Engineer: The target is a tetratricopeptide repeat protein from Priestia flexa: MIYYLRGYAYTELKEYERAEQELKESVRLDSNFHEGYYYLALLNAELNHVDEAKENVEKALEIEPANKKYQDLQRKLN

The starting nanobody is: QVQLVESGGGVVQTGDSLMLSCTVSGHTSNIVVMGWFRQTPRKQREFVAAILVIDGEEIYGNSVKGRFTVSRDNAKNMVYLRMNSLKPEDTAVYFCAVLRATFLPGGGTLPEWYWGQGTQVTVSS

Where do they meet?

Analyst: Mainly on the target's N-terminal helix, from Ile2 to Leu13, and at its Arg18 and Glu35. Nanobody CDR2 faces target Arg6 and Tyr10, while CDR3 covers target Leu5, Tyr8 and Glu12. Numbering is sequential along each chain. All structures and effects here are computed, not measured.

Engineer: What comes of glutamate in place of Met34 and phenylalanine in place of Pro111 in the nanobody?

Analyst: Predicted affinity rises sharply, making this mutant the baseline. In CDR3, Pro111 touches target Tyr8 and Glu12, whereas the larger aromatic ring lies against target Tyr4, Leu5 and Tyr8. That hydrophobic fit probably matters, since position 34 makes no steady contact, but neither substitution is tested alone.

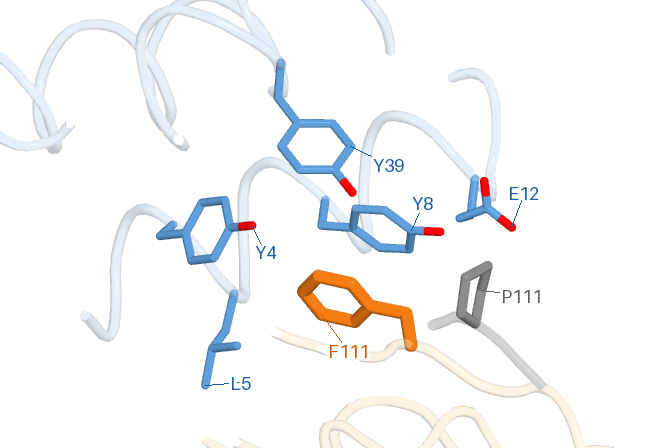
Phenylalanine in place of Pro111 near target Tyr4, Leu5 and Tyr8, with the old side chain gray, the new orange and the target blue. The close-ups each come from a single predicted structure, whose polar contacts are dashed; a bond that most other predictions lack is treated as absent in the text.

Engineer: And serine in place of Val33, tyrosine in place of Phe103 and serine in place of Gly108?

Analyst: That scores far below the baseline. CDR1 position 33 loses target Ala9, and Tyr103 only grazes target Leu5, where phenylalanine covers it and Met1. Position 108 still skims target Glu35. Lost nonpolar packing is the likely cost.

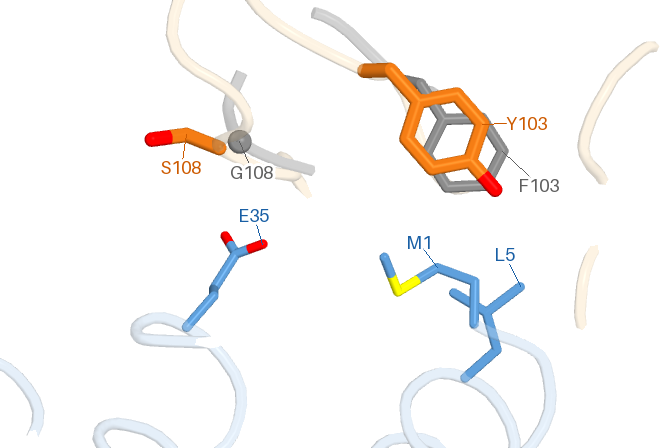
Tyrosine in place of Phe103 and serine in place of Gly108, near target Met1, Leu5 and Glu35.

Engineer: Phenylalanine in place of Ala50, with leucine in place of Ile59?

Analyst: It is a much poorer predicted binder. Both new CDR2 side chains press on target Leu13, and position 59 leaves target Glu15. Crowding is possible, though the contacts don't settle it.

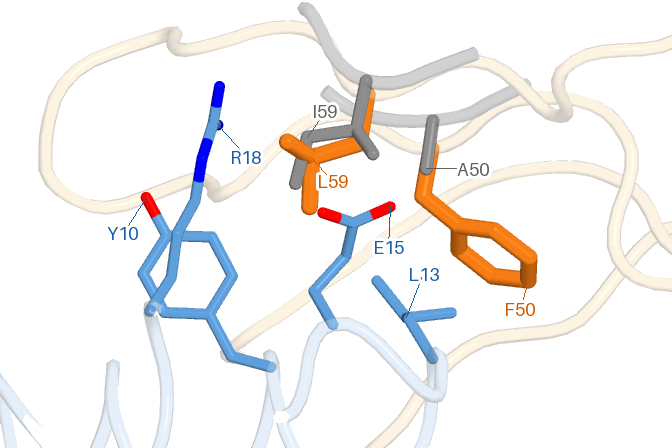
Phenylalanine in place of Ala50 and leucine in place of Ile59, near target Tyr10, Leu13 and Glu15.

Engineer: What about serine in place of Leu52 and glycine in place of Asp55?

Analyst: Predicted affinity falls steeply, and no reliable pose emerges. In the baseline, Leu52 rests on target Arg6 and Tyr10, and Asp55 forms a salt bridge with that arginine. Small, neutral replacements presumably supply neither interaction.

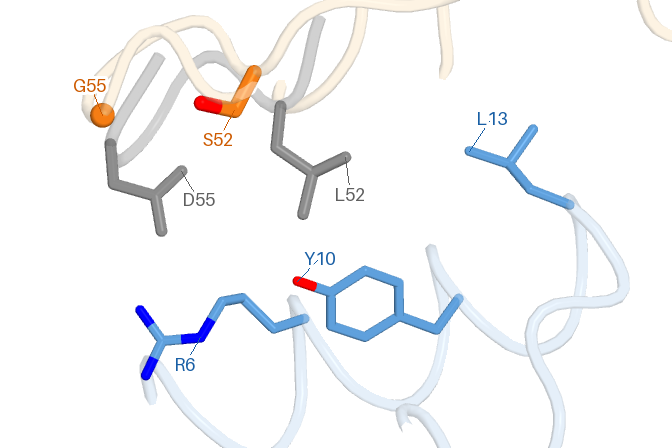
Serine in place of Leu52 and glycine in place of Asp55, laid onto the baseline pose near target Arg6 and Tyr10.

Engineer: Phenylalanine in place of Ile59 and valine in place of Thr109?

Analyst: This mutant scores below the baseline. Phe59 adds target Leu13 and Val109 reaches target Met1 and Tyr4, but valine lacks the hydroxyl that bonds to target Glu35. Binder Asp55 also loses its salt bridge. The polar losses may outweigh the added packing.

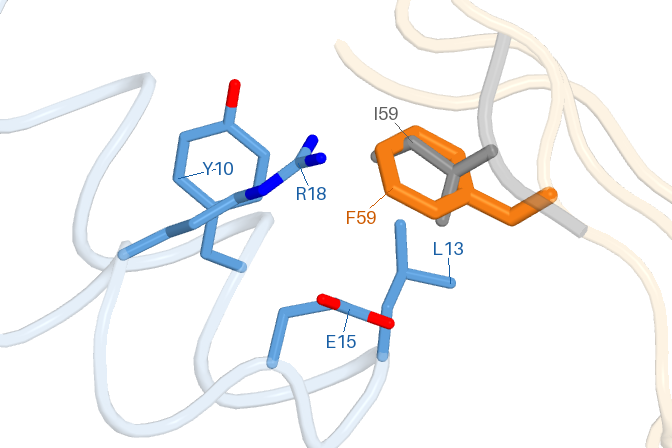
Phenylalanine in place of Ile59, near target Tyr10, Leu13 and Glu15.

Engineer: How do tryptophan in place of Leu52 and phenylalanine in place of Leu99 fare?

Analyst: They score far below the baseline, with the pose uncertain. Leu52 normally meets target Arg6 and Tyr10, and Leu99 in CDR3 meets target Tyr8. There may be too little room for the rings.

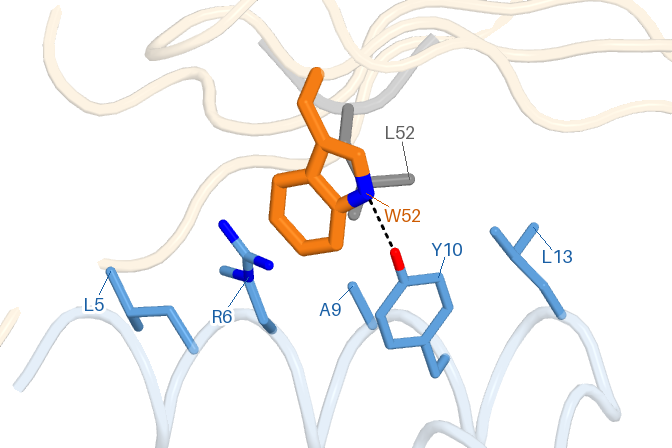
Tryptophan in place of Leu52, near target Arg6, Ala9 and Tyr10.

Engineer: Leucine in place of Phe103, plus histidine in place of Thr109?

Analyst: Predicted affinity falls. Leu103 lets go of target Met1 and Leu5. His109 picks up both, plus target Tyr4, but keeps only the backbone hydrogen bond to target Glu35, apparently an inadequate trade.

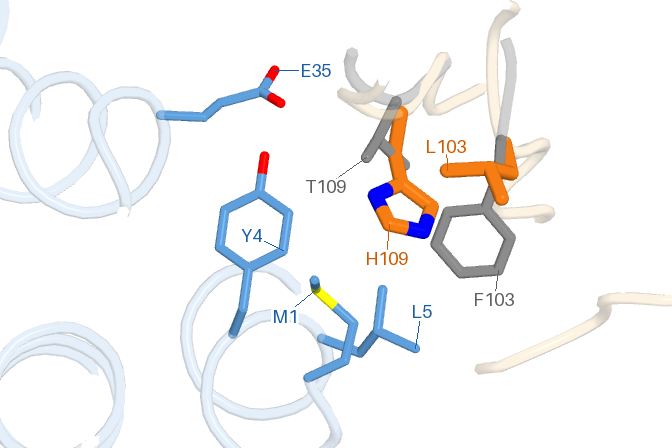
Leucine in place of Phe103 and histidine in place of Thr109, near target Met1, Tyr4, Leu5 and Glu35.

Engineer: And leucine in place of Ile59 with lysine in place of Trp113?

Analyst: That is a far poorer predicted binder, and it cannot be placed confidently. Baseline Trp113 both lies against target Glu12 and hydrogen-bonds to it, which lysine may not reproduce despite its complementary charge. Changing Ile59, beside target Tyr10 and Glu15, could also contribute.

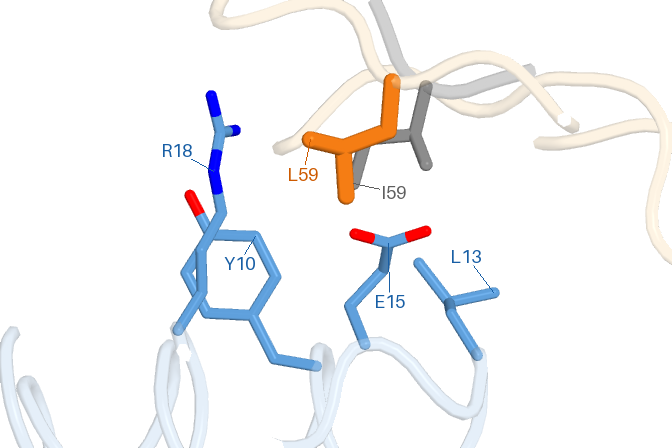
Leucine in place of Ile59, near target Tyr10 and Glu15.

Engineer: Serine in place of Glu57 and leucine in place of Phe111?

Analyst: Predicted affinity drops a long way. Serine loses Glu57's hydrogen bond to target Tyr10 and salt bridge to target Arg18. Leu111 keeps target Tyr8 but trades Tyr4 and Leu5 for Glu12, so both CDR2 and CDR3 seem to suffer.

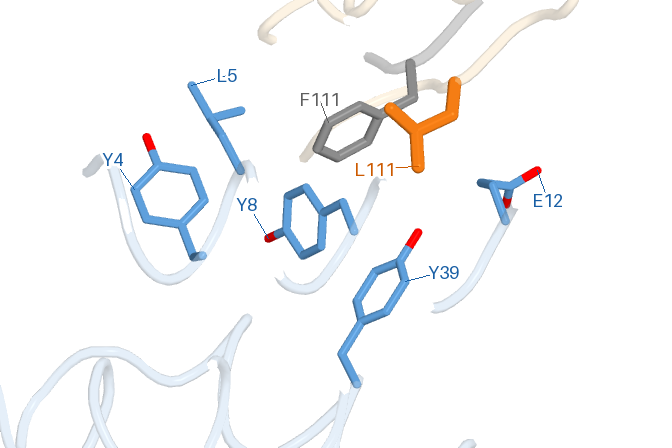
Leucine in place of Phe111, near target Tyr4, Leu5, Tyr8 and Glu12.

Engineer: What of leucine in place of both Thr109 and Phe111?

Analyst: The pair scores far below the baseline and yields no dependable pose. Removing both the hydroxyl that bonds to target Glu35 and the ring covering target Tyr4, Leu5 and Tyr8 plausibly unseats CDR3.

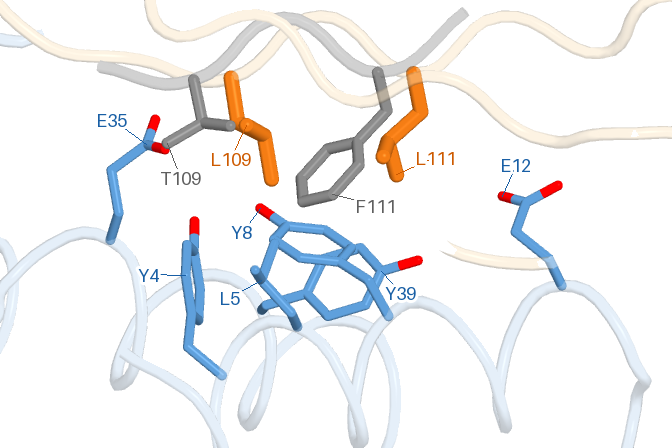
Leucine in place of Thr109 and Phe111, near target Tyr4, Tyr8 and Glu35.

Engineer: Serine in place of Gly108, with tyrosine in place of Trp113?

Analyst: It is a much poorer predicted binder. Tyr113 keeps the packing and hydrogen bond with target Glu12, and position 108 still brushes target Glu35, so the contacts don't explain this result.

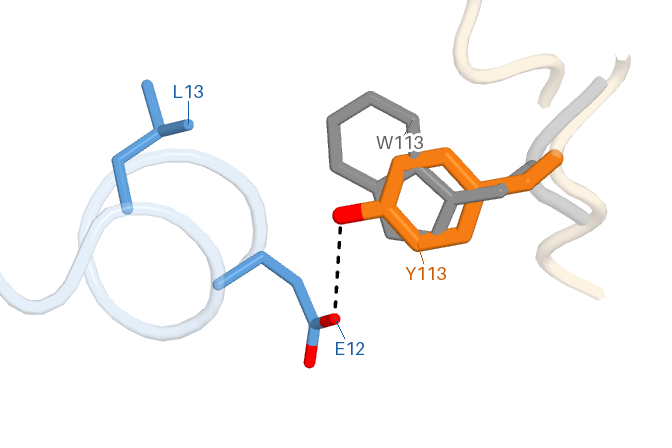
Tyrosine in place of Trp113, near target Glu12 and Leu13.

Engineer: How about serine in place of Val32 and methionine in place of Phe111?

Analyst: Predicted affinity falls sharply. Binder positions 32 and 103 both lose target Leu5, while Met111 keeps target Leu5 and Tyr8 but misses Tyr4. Thinner coverage of this hydrophobic patch is a likely cause.

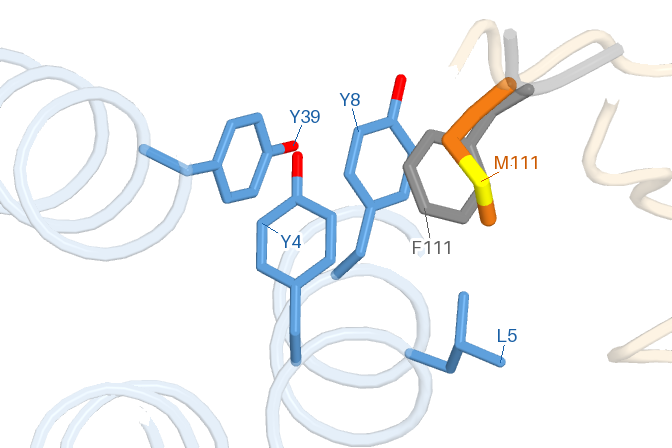
Methionine in place of Phe111, near target Tyr4, Leu5 and Tyr8.

Engineer: Methionine in place of Phe103 and leucine in place of Phe111?

Analyst: That scores below the baseline. Met103 gives up target Met1 and Leu5 and only grazes Tyr4, while Leu111 meets target Tyr8 and Tyr39 but loses Tyr4 and Leu5. Hydrophobicity alone seems not to replace the rings.

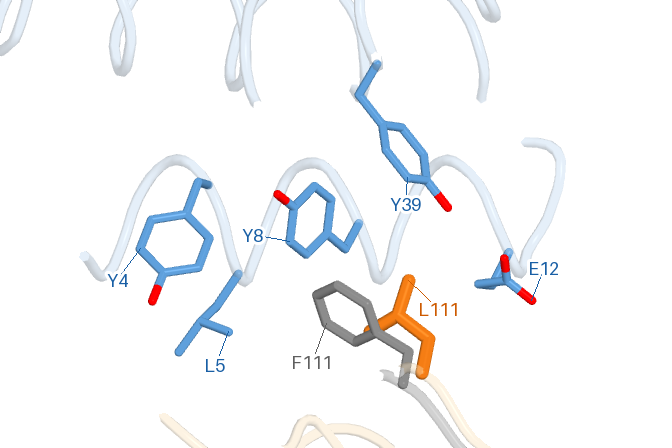
Leucine in place of Phe111, near target Tyr4, Leu5, Tyr8 and Tyr39.

Engineer: And isoleucine in place of both Val32 and Val33?

Analyst: This is a better predicted binder and becomes the baseline. Ile33 keeps target Ala9 and extends to Leu13, while Ile32 touches target Leu5 more lightly than valine does. The extra carbon at 33 may be the useful part, though it is not tested separately.

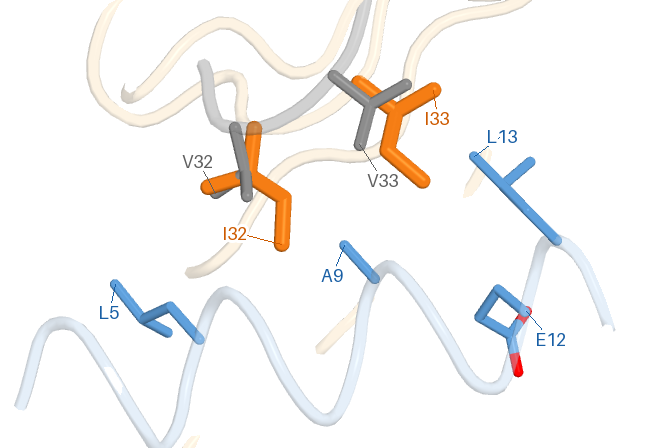
Isoleucine in place of Val32 and Val33, near target Leu5, Ala9 and Leu13.

Engineer: Isoleucine in place of Glu58, aspartate in place of Gly108 and leucine in place of Phe111?

Analyst: Predicted affinity falls. Asp108 gains a salt bridge with target Lys69 but sits near target Glu35 and Glu64, which probably repel it. Leu111 loses target Tyr4, Leu5 and Tyr39. Position 58 makes no steady contact either way.

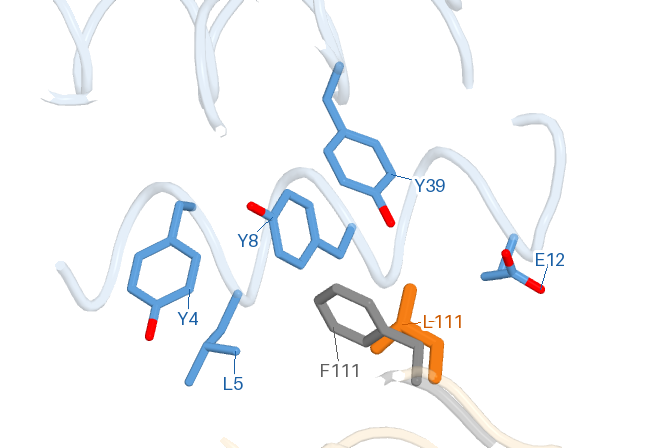
Leucine in place of Phe111, near target Tyr4, Leu5, Glu12 and Tyr39.

Engineer: Glycine in place of Asn30, with threonine in place of both Val53 and Glu58?

Analyst: The mutant scores above the baseline and replaces it. None of these CDR1 and CDR2 positions steadily touches the target before or after, so contacts offer no explanation. An effect on loop shape is possible.

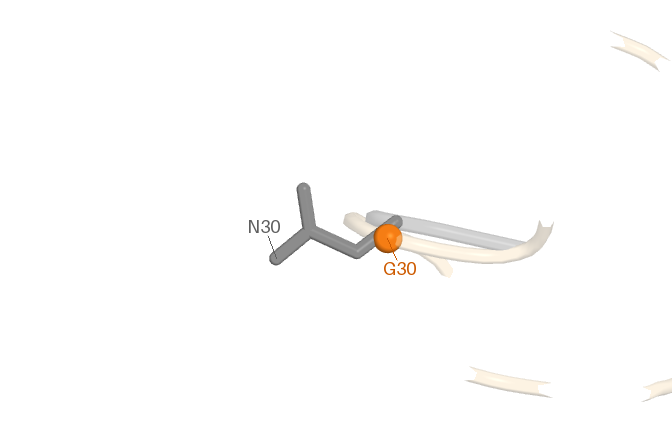
Glycine in place of Asn30, with no target residue close enough to draw.

Engineer: What about isoleucine in place of Thr109 and leucine in place of Phe111?

Analyst: Predicted affinity drops steeply. Ile109 lies against target Tyr4 and Tyr8 but forfeits threonine's hydrogen bonds to target Tyr4 and Glu35. Leu111 again loses target Tyr4, Leu5 and Tyr39. Either loss could be responsible.

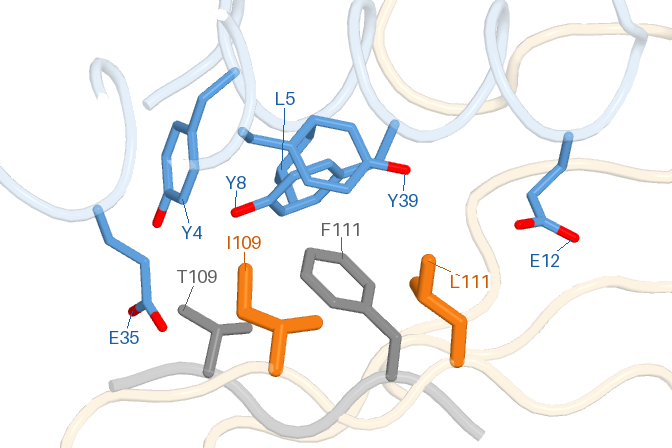
Isoleucine in place of Thr109 and leucine in place of Phe111, near target Tyr4, Tyr8 and Glu35.

Engineer: Alanine in place of Phe103, asparagine in place of Thr109 and glutamine in place of Phe111?

Analyst: That is a far poorer predicted binder. Ala103 loses target Met1, Tyr4 and Leu5, Asn109 bonds to target Tyr4 but not Glu35, and Gln111 holds only target Tyr8. Its new hydrogen bond there apparently cannot repay so much lost packing.

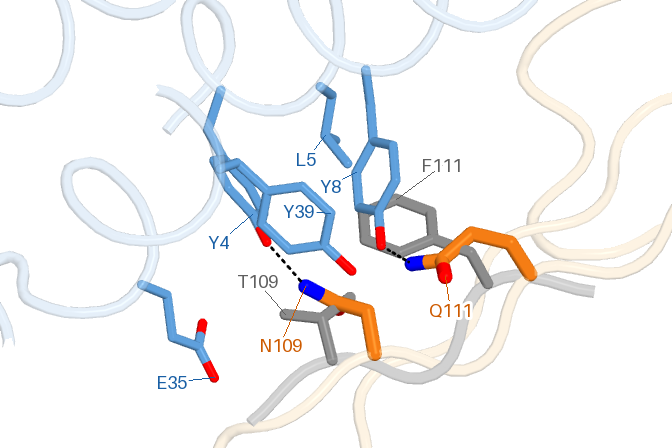
Asparagine in place of Thr109 and glutamine in place of Phe111, near target Tyr4, Tyr8 and Glu35.

Engineer: Which design comes out best overall?

Analyst: The one carrying Gly30, Ile32, Ile33, Glu34, Thr53, Thr58 and Phe111. It scores far above the start, with a moderately confident predicted interface: QVQLVESGGGVVQTGDSLMLSCTVSGHTSGIIIEGWFRQTPRKQREFVAAILTIDGETIYGNSVKGRFTVSRDNAKNMVYLRMNSLKPEDTAVYFCAVLRATFLPGGGTLFEWYWGQGTQVTVSS

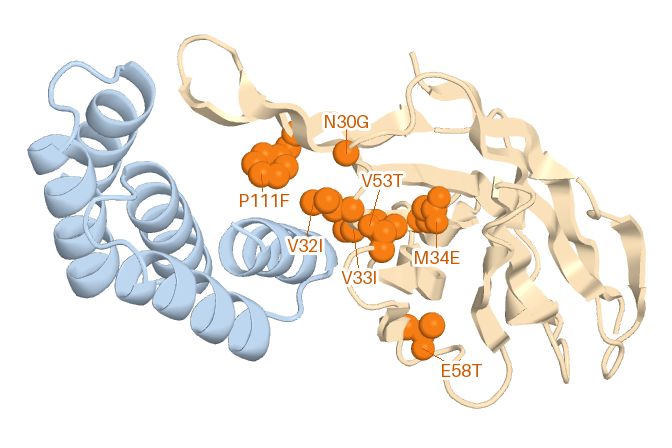
The final complex, with the target pale blue, the binder pale orange and side chains that differ from the start as orange spheres.

Engineer: So what does this target want from a binder?

Analyst: The predictions favor phenylalanines at binder positions 103 and 111, together covering target Met1, Tyr4, Leu5, Tyr8 and Tyr39. They favor aliphatic side chains along the helix: Ile33 on target Ala9 and Leu13, Leu52 and Ile59 on target Tyr10, and Leu99 on target Tyr8. Polar partners complete the site, with binder Asp55, Glu57, Thr109 and Trp113 meeting target Arg6, Arg18, Glu35 and Glu12, respectively.

They disfavor replacing those phenylalanines or polar partners, adding rings at binder positions 50, 52, 59 or 99, and putting an acid beside target Glu35. Because the substitutions all come in groups, each preference at a single position remains an inference.